# Antibody Fv mutations against an Actinomycetes winged helix DNA-binding domain-containing protein

Target sequence: MKKAVKNYQTPHAERESENVAAAFDELIHSPNRLRICAALAAVAEIEFAELERSVGITTQLMSKQLKLLADAGYINMEKRPETIGRPRTWVSFTPAGRRAYSGHINALRAITGEM

Starting Fv, with heavy chain (HC) and light chain (LC) each numbered sequentially: VH: QVQLQQSDAELVKPGASVKISCKASGYDFDVFILHWAKQKPEQGLEWIGYIFPYAGTTKYNEKFKGKATLTADKSSSTAYMQLNSLTSEDSAVYFCKRIYSRHWGQGTTLTVSS VL: DIQMTQSPASLSVSVGETVTITCRASENIDVFLAWYQQKQGKSPQLLVYAADELADGVPSRFSGSGSGTQYSLKINSLQSEDFGSYYCQHHNRDSSTFGGGTRLEIK

All structures and binding changes are computational predictions, not measurements.

## Round 1: HC F32K, LC F32Y and LC H91Q

With HC F32K, LC F32Y and LC H91Q, the Fv is a far better predicted binder than the starting design. In CDR-H1, HC F32 lies against target Y74 and A100, whereas lysine forms a salt bridge with target D25 and a hydrogen bond to Y74. In CDR-L1, LC Y32 keeps the phenylalanine's contact with target D71 but loses K67. LC Q91 in CDR-L3 gives up a marginal contact with D71. The new charge pair plausibly helps, although it is not tested alone. This variant becomes the working design.

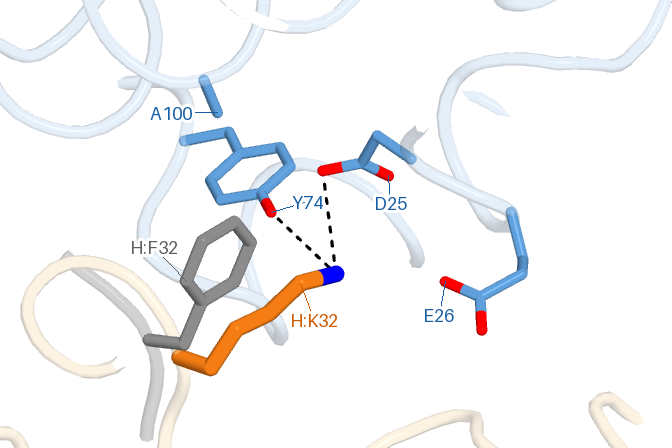
HC F32K, with the old side chain in gray, the new one in orange and target D25, E26, Y74 and A100 in blue. Only one of the repeated predictions is pictured each time, with dashes for its possible hydrogen bonds; the text goes by what most predictions agree on, which may be fewer bonds.

## Round 2: HC D28S and LC Y49Q

Combining HC D28S and LC Y49Q is predicted to impair binding severely. In the working design, HC D28 in CDR-H1 pairs with target R99, and framework residue LC Y49 hydrogen-bonds to target R33. Serine lacks the charge and glutamine may not reproduce the tyrosine's geometry, but no reliable pose confirms this. Neither mutation is kept.

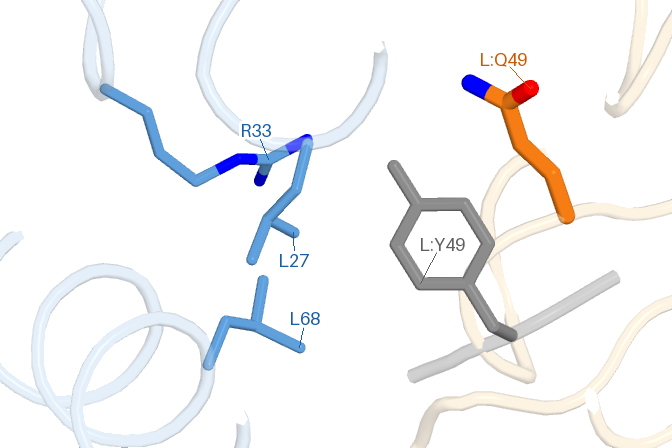
LC Y49Q with target L27, R33 and L68.

## Round 3: HC I33L, HC Y100H and LC D30K

HC I33L, HC Y100H and LC D30K give a much poorer predicted binder, of uncertain pose, and are discarded. HC I33 in CDR-H1 normally touches target A72, while HC Y100 in CDR-H3 rests on L27, L68 and A72 and hydrogen-bonds to D71. Histidine offers less hydrophobic surface. In CDR-L1, lysine could turn the salt bridge between LC D30 and target K67 into repulsion.

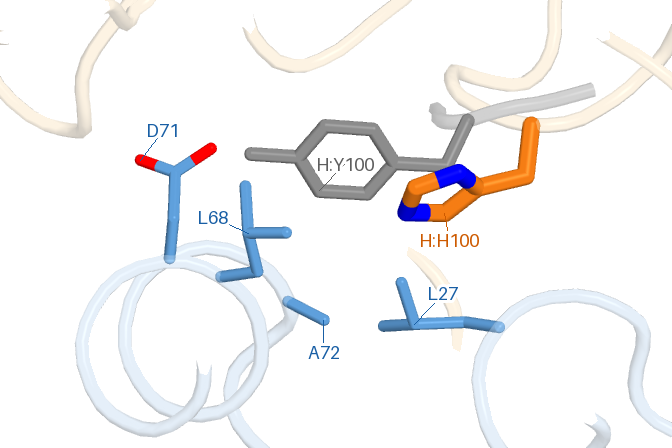
HC Y100H overlaid on the earlier pose, with target L27, L68, D71 and A72.

## Round 4: HC F52W and LC R93A

Predicted binding is greatly impaired by HC F52W with LC R93A. In CDR-H2, tryptophan meets the same target residues as phenylalanine, G73 and A96. LC A93 in CDR-L3 keeps the backbone hydrogen bond to target D71 but loses the arginine's packing there, along with a positive charge that may complement the aspartate. Elsewhere, LC Y32 gains target K67 and HC Y100 loses A72. The working design stands.

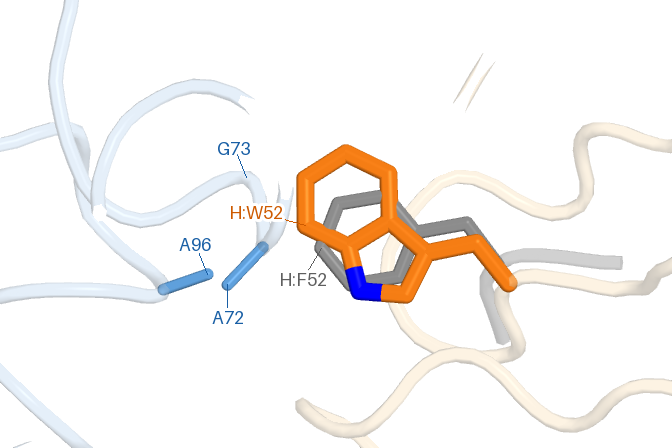
HC F52W with target A72, G73 and A96.

## Round 5: HC I99L and LC D52Y

The variant carrying HC I99L and LC D52Y is a far poorer predicted binder and is dropped. Leucine changes the branching of HC I99, which adjoins target D71 from CDR-H3. Tyrosine removes the charge that pairs LC D52 in CDR-L2 with target K64. Either could matter, and the complex cannot be placed with confidence.

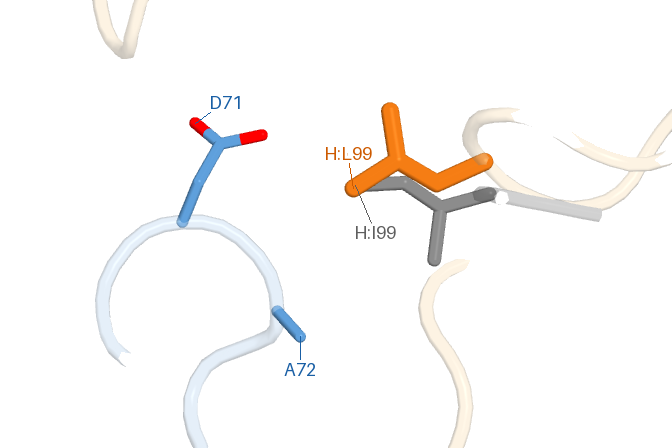
HC I99L overlaid on the earlier pose, with target D71 and A72.

## Round 6: HC K32Q and HC Y100W

Together, HC K32Q and HC Y100W are predicted to impair binding greatly. Glutamine hydrogen-bonds to target D25 and Y74 but cannot supply the lysine's salt bridge. Tryptophan still covers target L27 and L68, yet loses A72 and only packs against D71, where tyrosine makes a hydrogen bond. LC Y32 and LC Y49 gain target K67 and L68, respectively, while HC F52 loses G73 and LC V31 loses K64. The added packing apparently does not compensate, and neither mutation is retained.

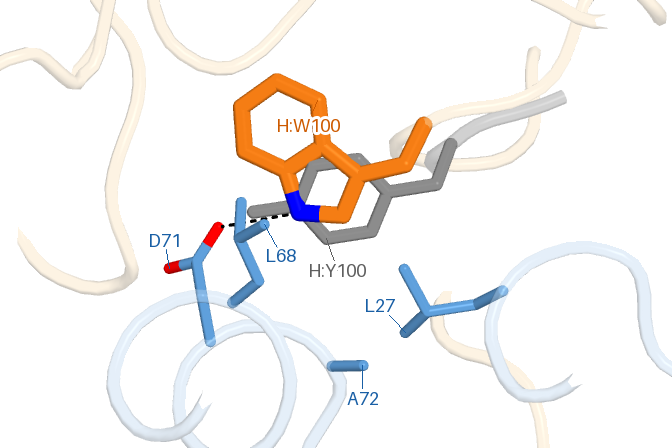
HC Y100W with target L27, L68, D71 and A72.

## Round 7: HC A55D and HC S101A

HC A55D with HC S101A is predicted to improve binding. Neither residue at HC 55 in CDR-H2 engages the target consistently, and alanine at HC 101 in CDR-H3, like serine, only grazes target E26. HC Y100 also loses target A72, so the contacts do not explain the gain. Both mutations join the working design.

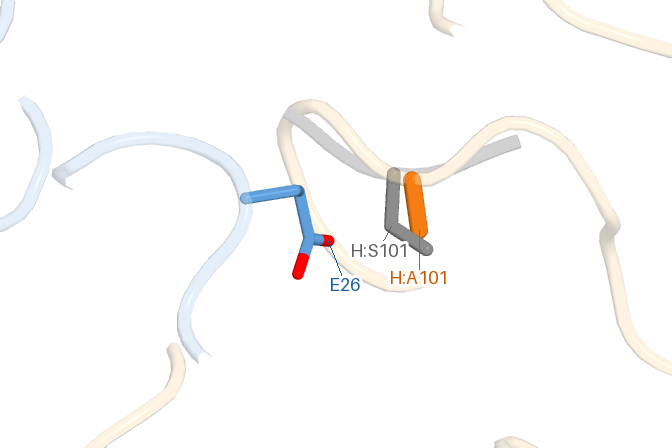
HC S101A with target E26.

## Round 8: HC Y100L and LC D30N

Introducing HC Y100L and LC D30N yields a much poorer predicted binder with no dependable pose. Leucine could suit target L27 and L68 but lacks the tyrosine hydroxyl for D71. Asparagine resembles LC D30 in shape, without the charge that pairs with target K67. Both mutations are set aside.

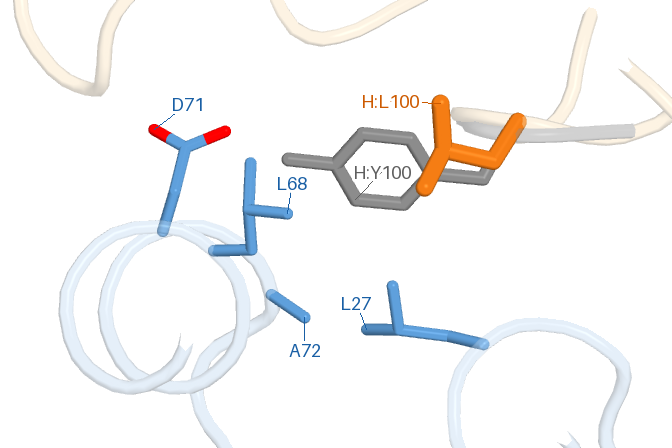
HC Y100L overlaid on the earlier pose, with target L27, L68, D71 and A72.

## Round 9: LC Q91S and LC R93Y

LC Q91S and LC R93Y make the Fv a poorer predicted binder. Serine, like glutamine, is only marginally in touch with target D71. Tyrosine preserves the backbone hydrogen bond to D71 but loses the arginine's packing and charge, which may account for the decline. The working design is unchanged.

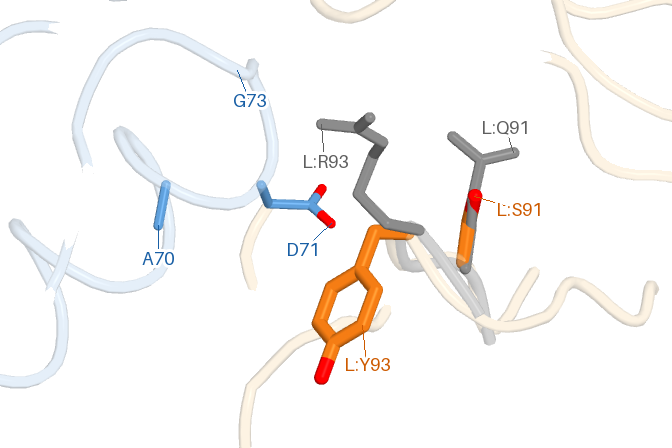
LC R93Y and LC Q91S with target A70, D71 and G73.

## Round 10: HC V31I and HC I33L

The pair HC V31I and HC I33L is predicted to impair binding sharply and is not kept. In CDR-H1, HC V31 sits against target A96, R99 and A100, and HC I33 against A72. Both replacements remain hydrophobic, so a close steric fit may be needed beside these alanines, although the variant's pose is unresolved.

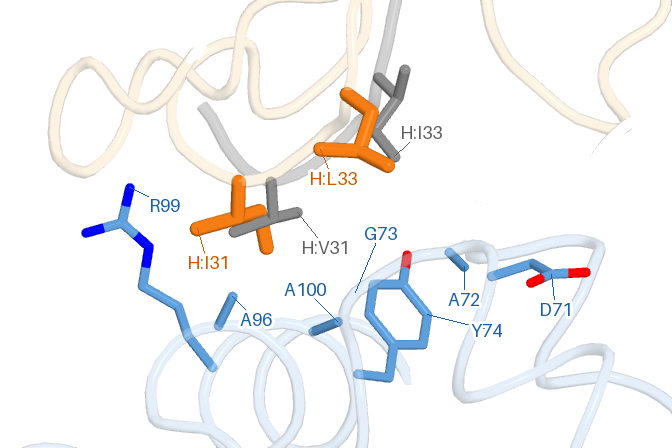
HC V31I and HC I33L with target A72, A96, R99, A100 and nearby residues.

## Round 11: HC I33V and HC Y100D

A far poorer predicted binder results from HC I33V and HC Y100D, with no trustworthy pose. Valine may fall short of the isoleucine's contact with target A72. Aspartate would replace the tyrosine ring with a negative charge beside hydrophobic target L27 and L68 and acidic D71. Neither is carried forward.

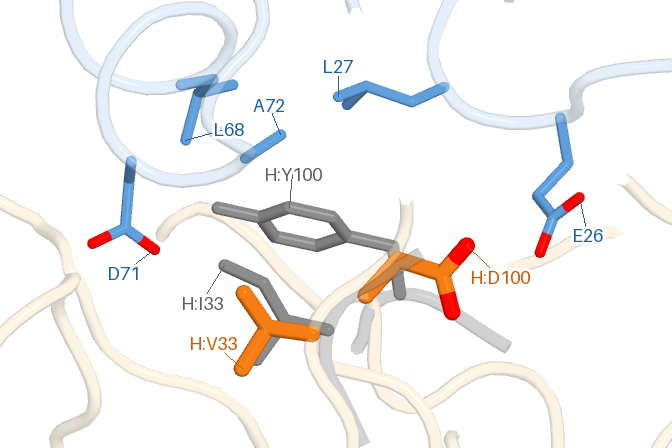
HC Y100D and HC I33V overlaid on the earlier pose, with target E26, L27, L68, D71 and A72.

## Round 12: HC Y100R, LC E53S and LC R93K

HC Y100R, LC E53S and LC R93K are predicted to impair binding heavily, leaving the pose uncertain. Arginine at HC 100 might pair with target D71 but is a doubtful substitute for a ring against L27 and L68. In CDR-L2, serine cannot form the salt bridges of LC E53 with target R33 and K64. Lysine at LC 93 preserves the charge near D71. The working design remains in place.

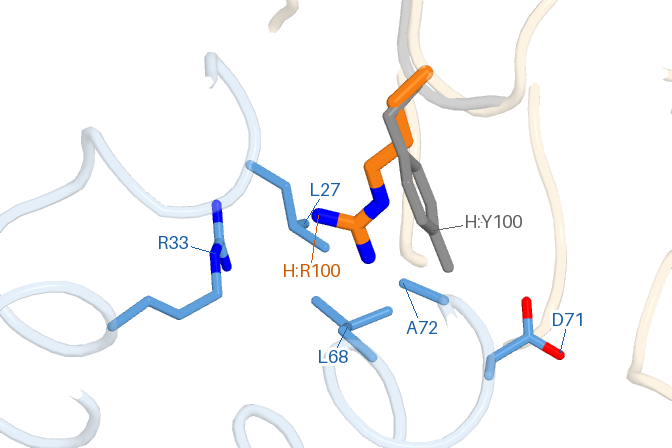
HC Y100R overlaid on the earlier pose, with target L27, R33, L68, D71 and A72.

## Round 13: HC V31M, HC A101Y and LC D52Y

With HC V31M, HC A101Y and LC D52Y, the design is a much poorer predicted binder and is rejected. Methionine lengthens the side chain facing target A96, R99 and A100, HC Y101 adds bulk near E26, and LC Y52 forfeits the salt bridge with K64. Crowding and lost charge are both plausible causes, but no credible pose emerges.

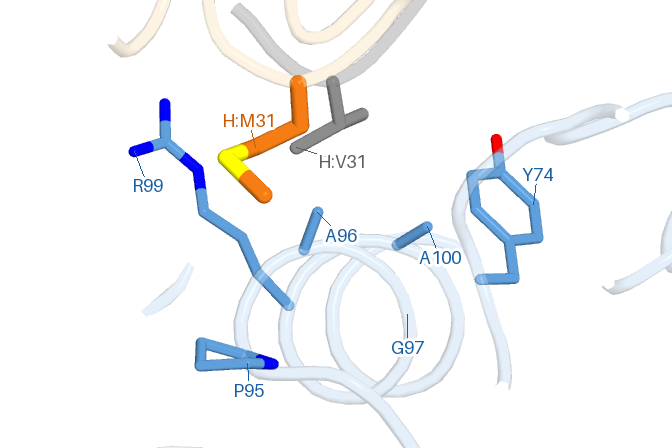
HC V31M overlaid on the earlier pose, with target A96, R99, A100 and nearby residues.

## Round 14: HC K32I, LC E53Y and LC R93E

Predicted binding is severely impaired by HC K32I, LC E53Y and LC R93E, and none is adopted. Isoleucine cannot reproduce the lysine's polar bonds to target D25 and Y74, nor tyrosine the glutamate's salt bridges with R33 and K64. LC E93 may also repel target D71. These are inferences, since the variant has no well-defined pose.

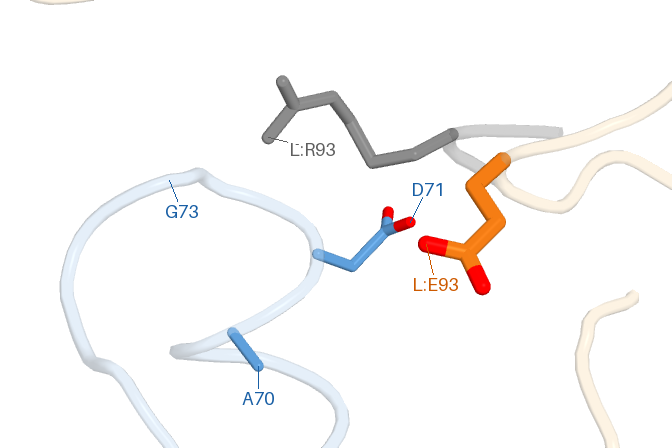
LC R93E with target A70, D71 and G73.

## Round 15: HC D28W, HC V31Y and LC Q91H

HC D28W, HC V31Y and the reversion LC Q91H produce a far poorer predicted binder. Tryptophan trades the salt bridge with target R99 for packing on V20, A21, A23 and R99 and a hydrogen bond to the A21 backbone. HC Y31 keeps target A96 and R99 and adds a hydrogen bond to R99, but loses A100. LC 91 remains peripheral to D71.

HC D30 also loses its packing and salt bridge with target R99, and HC I99 loses A72. Charge pairing at R99 thus appears more valuable than added aromatic surface. The working design is retained.

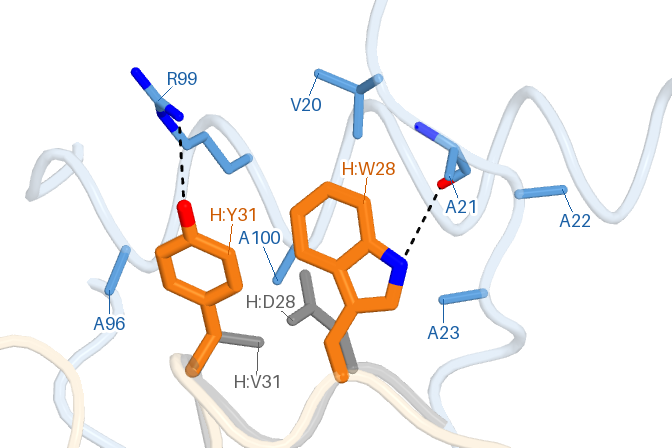
HC V31Y and HC D28W with target V20, A21, A23, A96, R99 and A100.

## Round 16: HC D28A, LC V31L and LC R93Y

The combination of HC D28A, LC V31L and LC R93Y is predicted to impair binding greatly and is discarded. Alanine removes a charged partner of target R99, leucine enlarges a CDR-L1 residue lying against K64 and K67, and tyrosine removes a positive charge near D71. The pose is too uncertain to show which contacts survive.

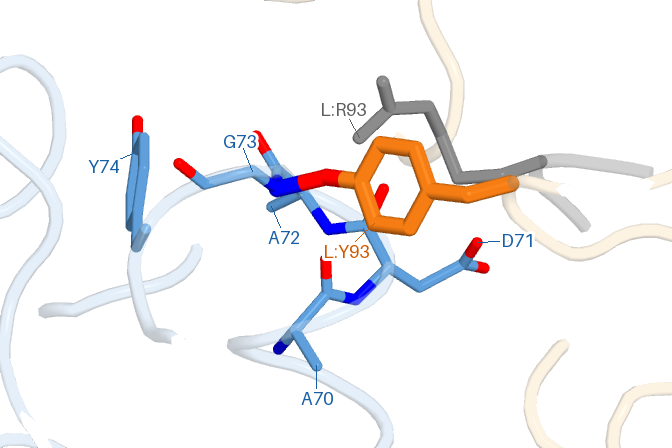
LC R93Y with target A70, D71, A72, G73 and Y74.

## Round 17: HC R98I and LC R93Y

HC R98I paired with LC R93Y gives a poorer predicted binder. In CDR-H3, HC R98 forms a salt bridge with target E26, whereas isoleucine makes no persistent contact. LC Y93 again keeps the backbone hydrogen bond to target D71 without the packing, while LC Y32 gains K67. Losing positive charge near these acidic residues is a likely cause, and neither mutation is kept.

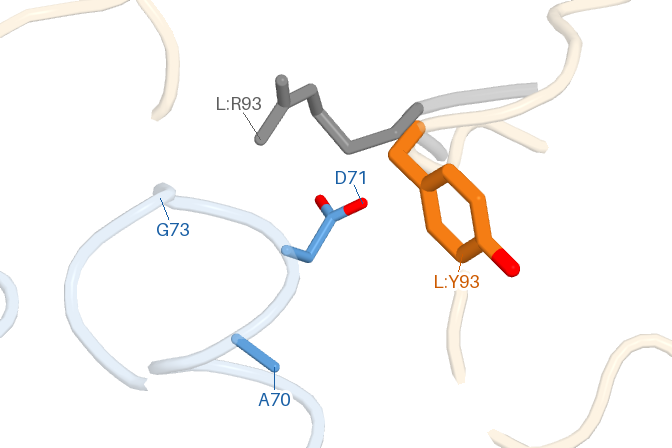
LC R93Y with target A70, D71 and G73.

## Final design

The best design is that of round 7, carrying HC F32K, HC A55D, HC S101A, LC F32Y and LC H91Q. It is a far better predicted binder than the starting Fv, and its interface is modelled with confidence.

Final sequence: VH: QVQLQQSDAELVKPGASVKISCKASGYDFDVKILHWAKQKPEQGLEWIGYIFPYDGTTKYNEKFKGKATLTADKSSSTAYMQLNSLTSEDSAVYFCKRIYARHWGQGTTLTVSS VL: DIQMTQSPASLSVSVGETVTITCRASENIDVYLAWYQQKQGKSPQLLVYAADELADGVPSRFSGSGSGTQYSLKINSLQSEDFGSYYCQHQNRDSSTFGGGTRLEIK

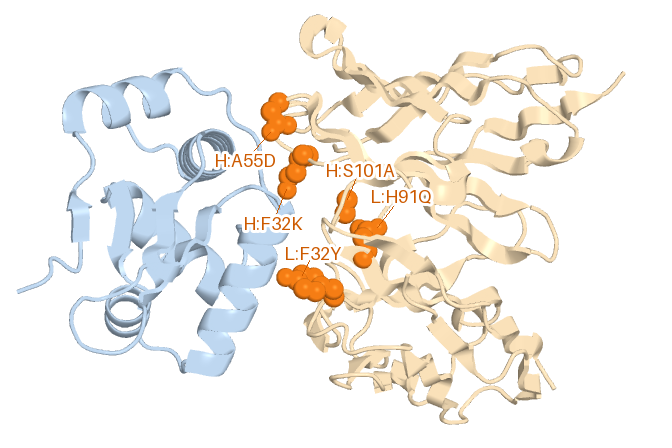
The final complex, with the target in pale blue, the Fv in pale orange and side chains that differ from the start as orange spheres.

## What the target wants from a binder

Because every round combines mutations, preferences at individual positions are inferred. The predictions chiefly favor matched charges. The target's basic helical residues call for acidic partners: HC D28 and HC D30 for R99, LC D30 for K67, LC D52 for K64, and LC E53 for R33 and K64. Its acidic loop residues call for basic ones, with HC K32 facing D25 and HC R98 facing E26.

The predictions also favor tyrosine at HC 100, where it covers target L27 and L68 and hydrogen-bonds to D71. LC Y32 and LC R93 further enclose D71, and LC Y49 hydrogen-bonds to target R33. Compact, branched hydrophobic residues appear to suit the alanine-rich surfaces, with HC V31 on target A96 and A100, and HC I33 and HC I99 on A72. HC F52 and HC Y54 add aromatic packing around target P95 and A96.

The changes to avoid, on these predictions, are neutralizing or reversing the paired charges, replacing HC Y100 or LC R93, reshaping the closely fitted aliphatic residues, and trading salt bridges for aromatic bulk.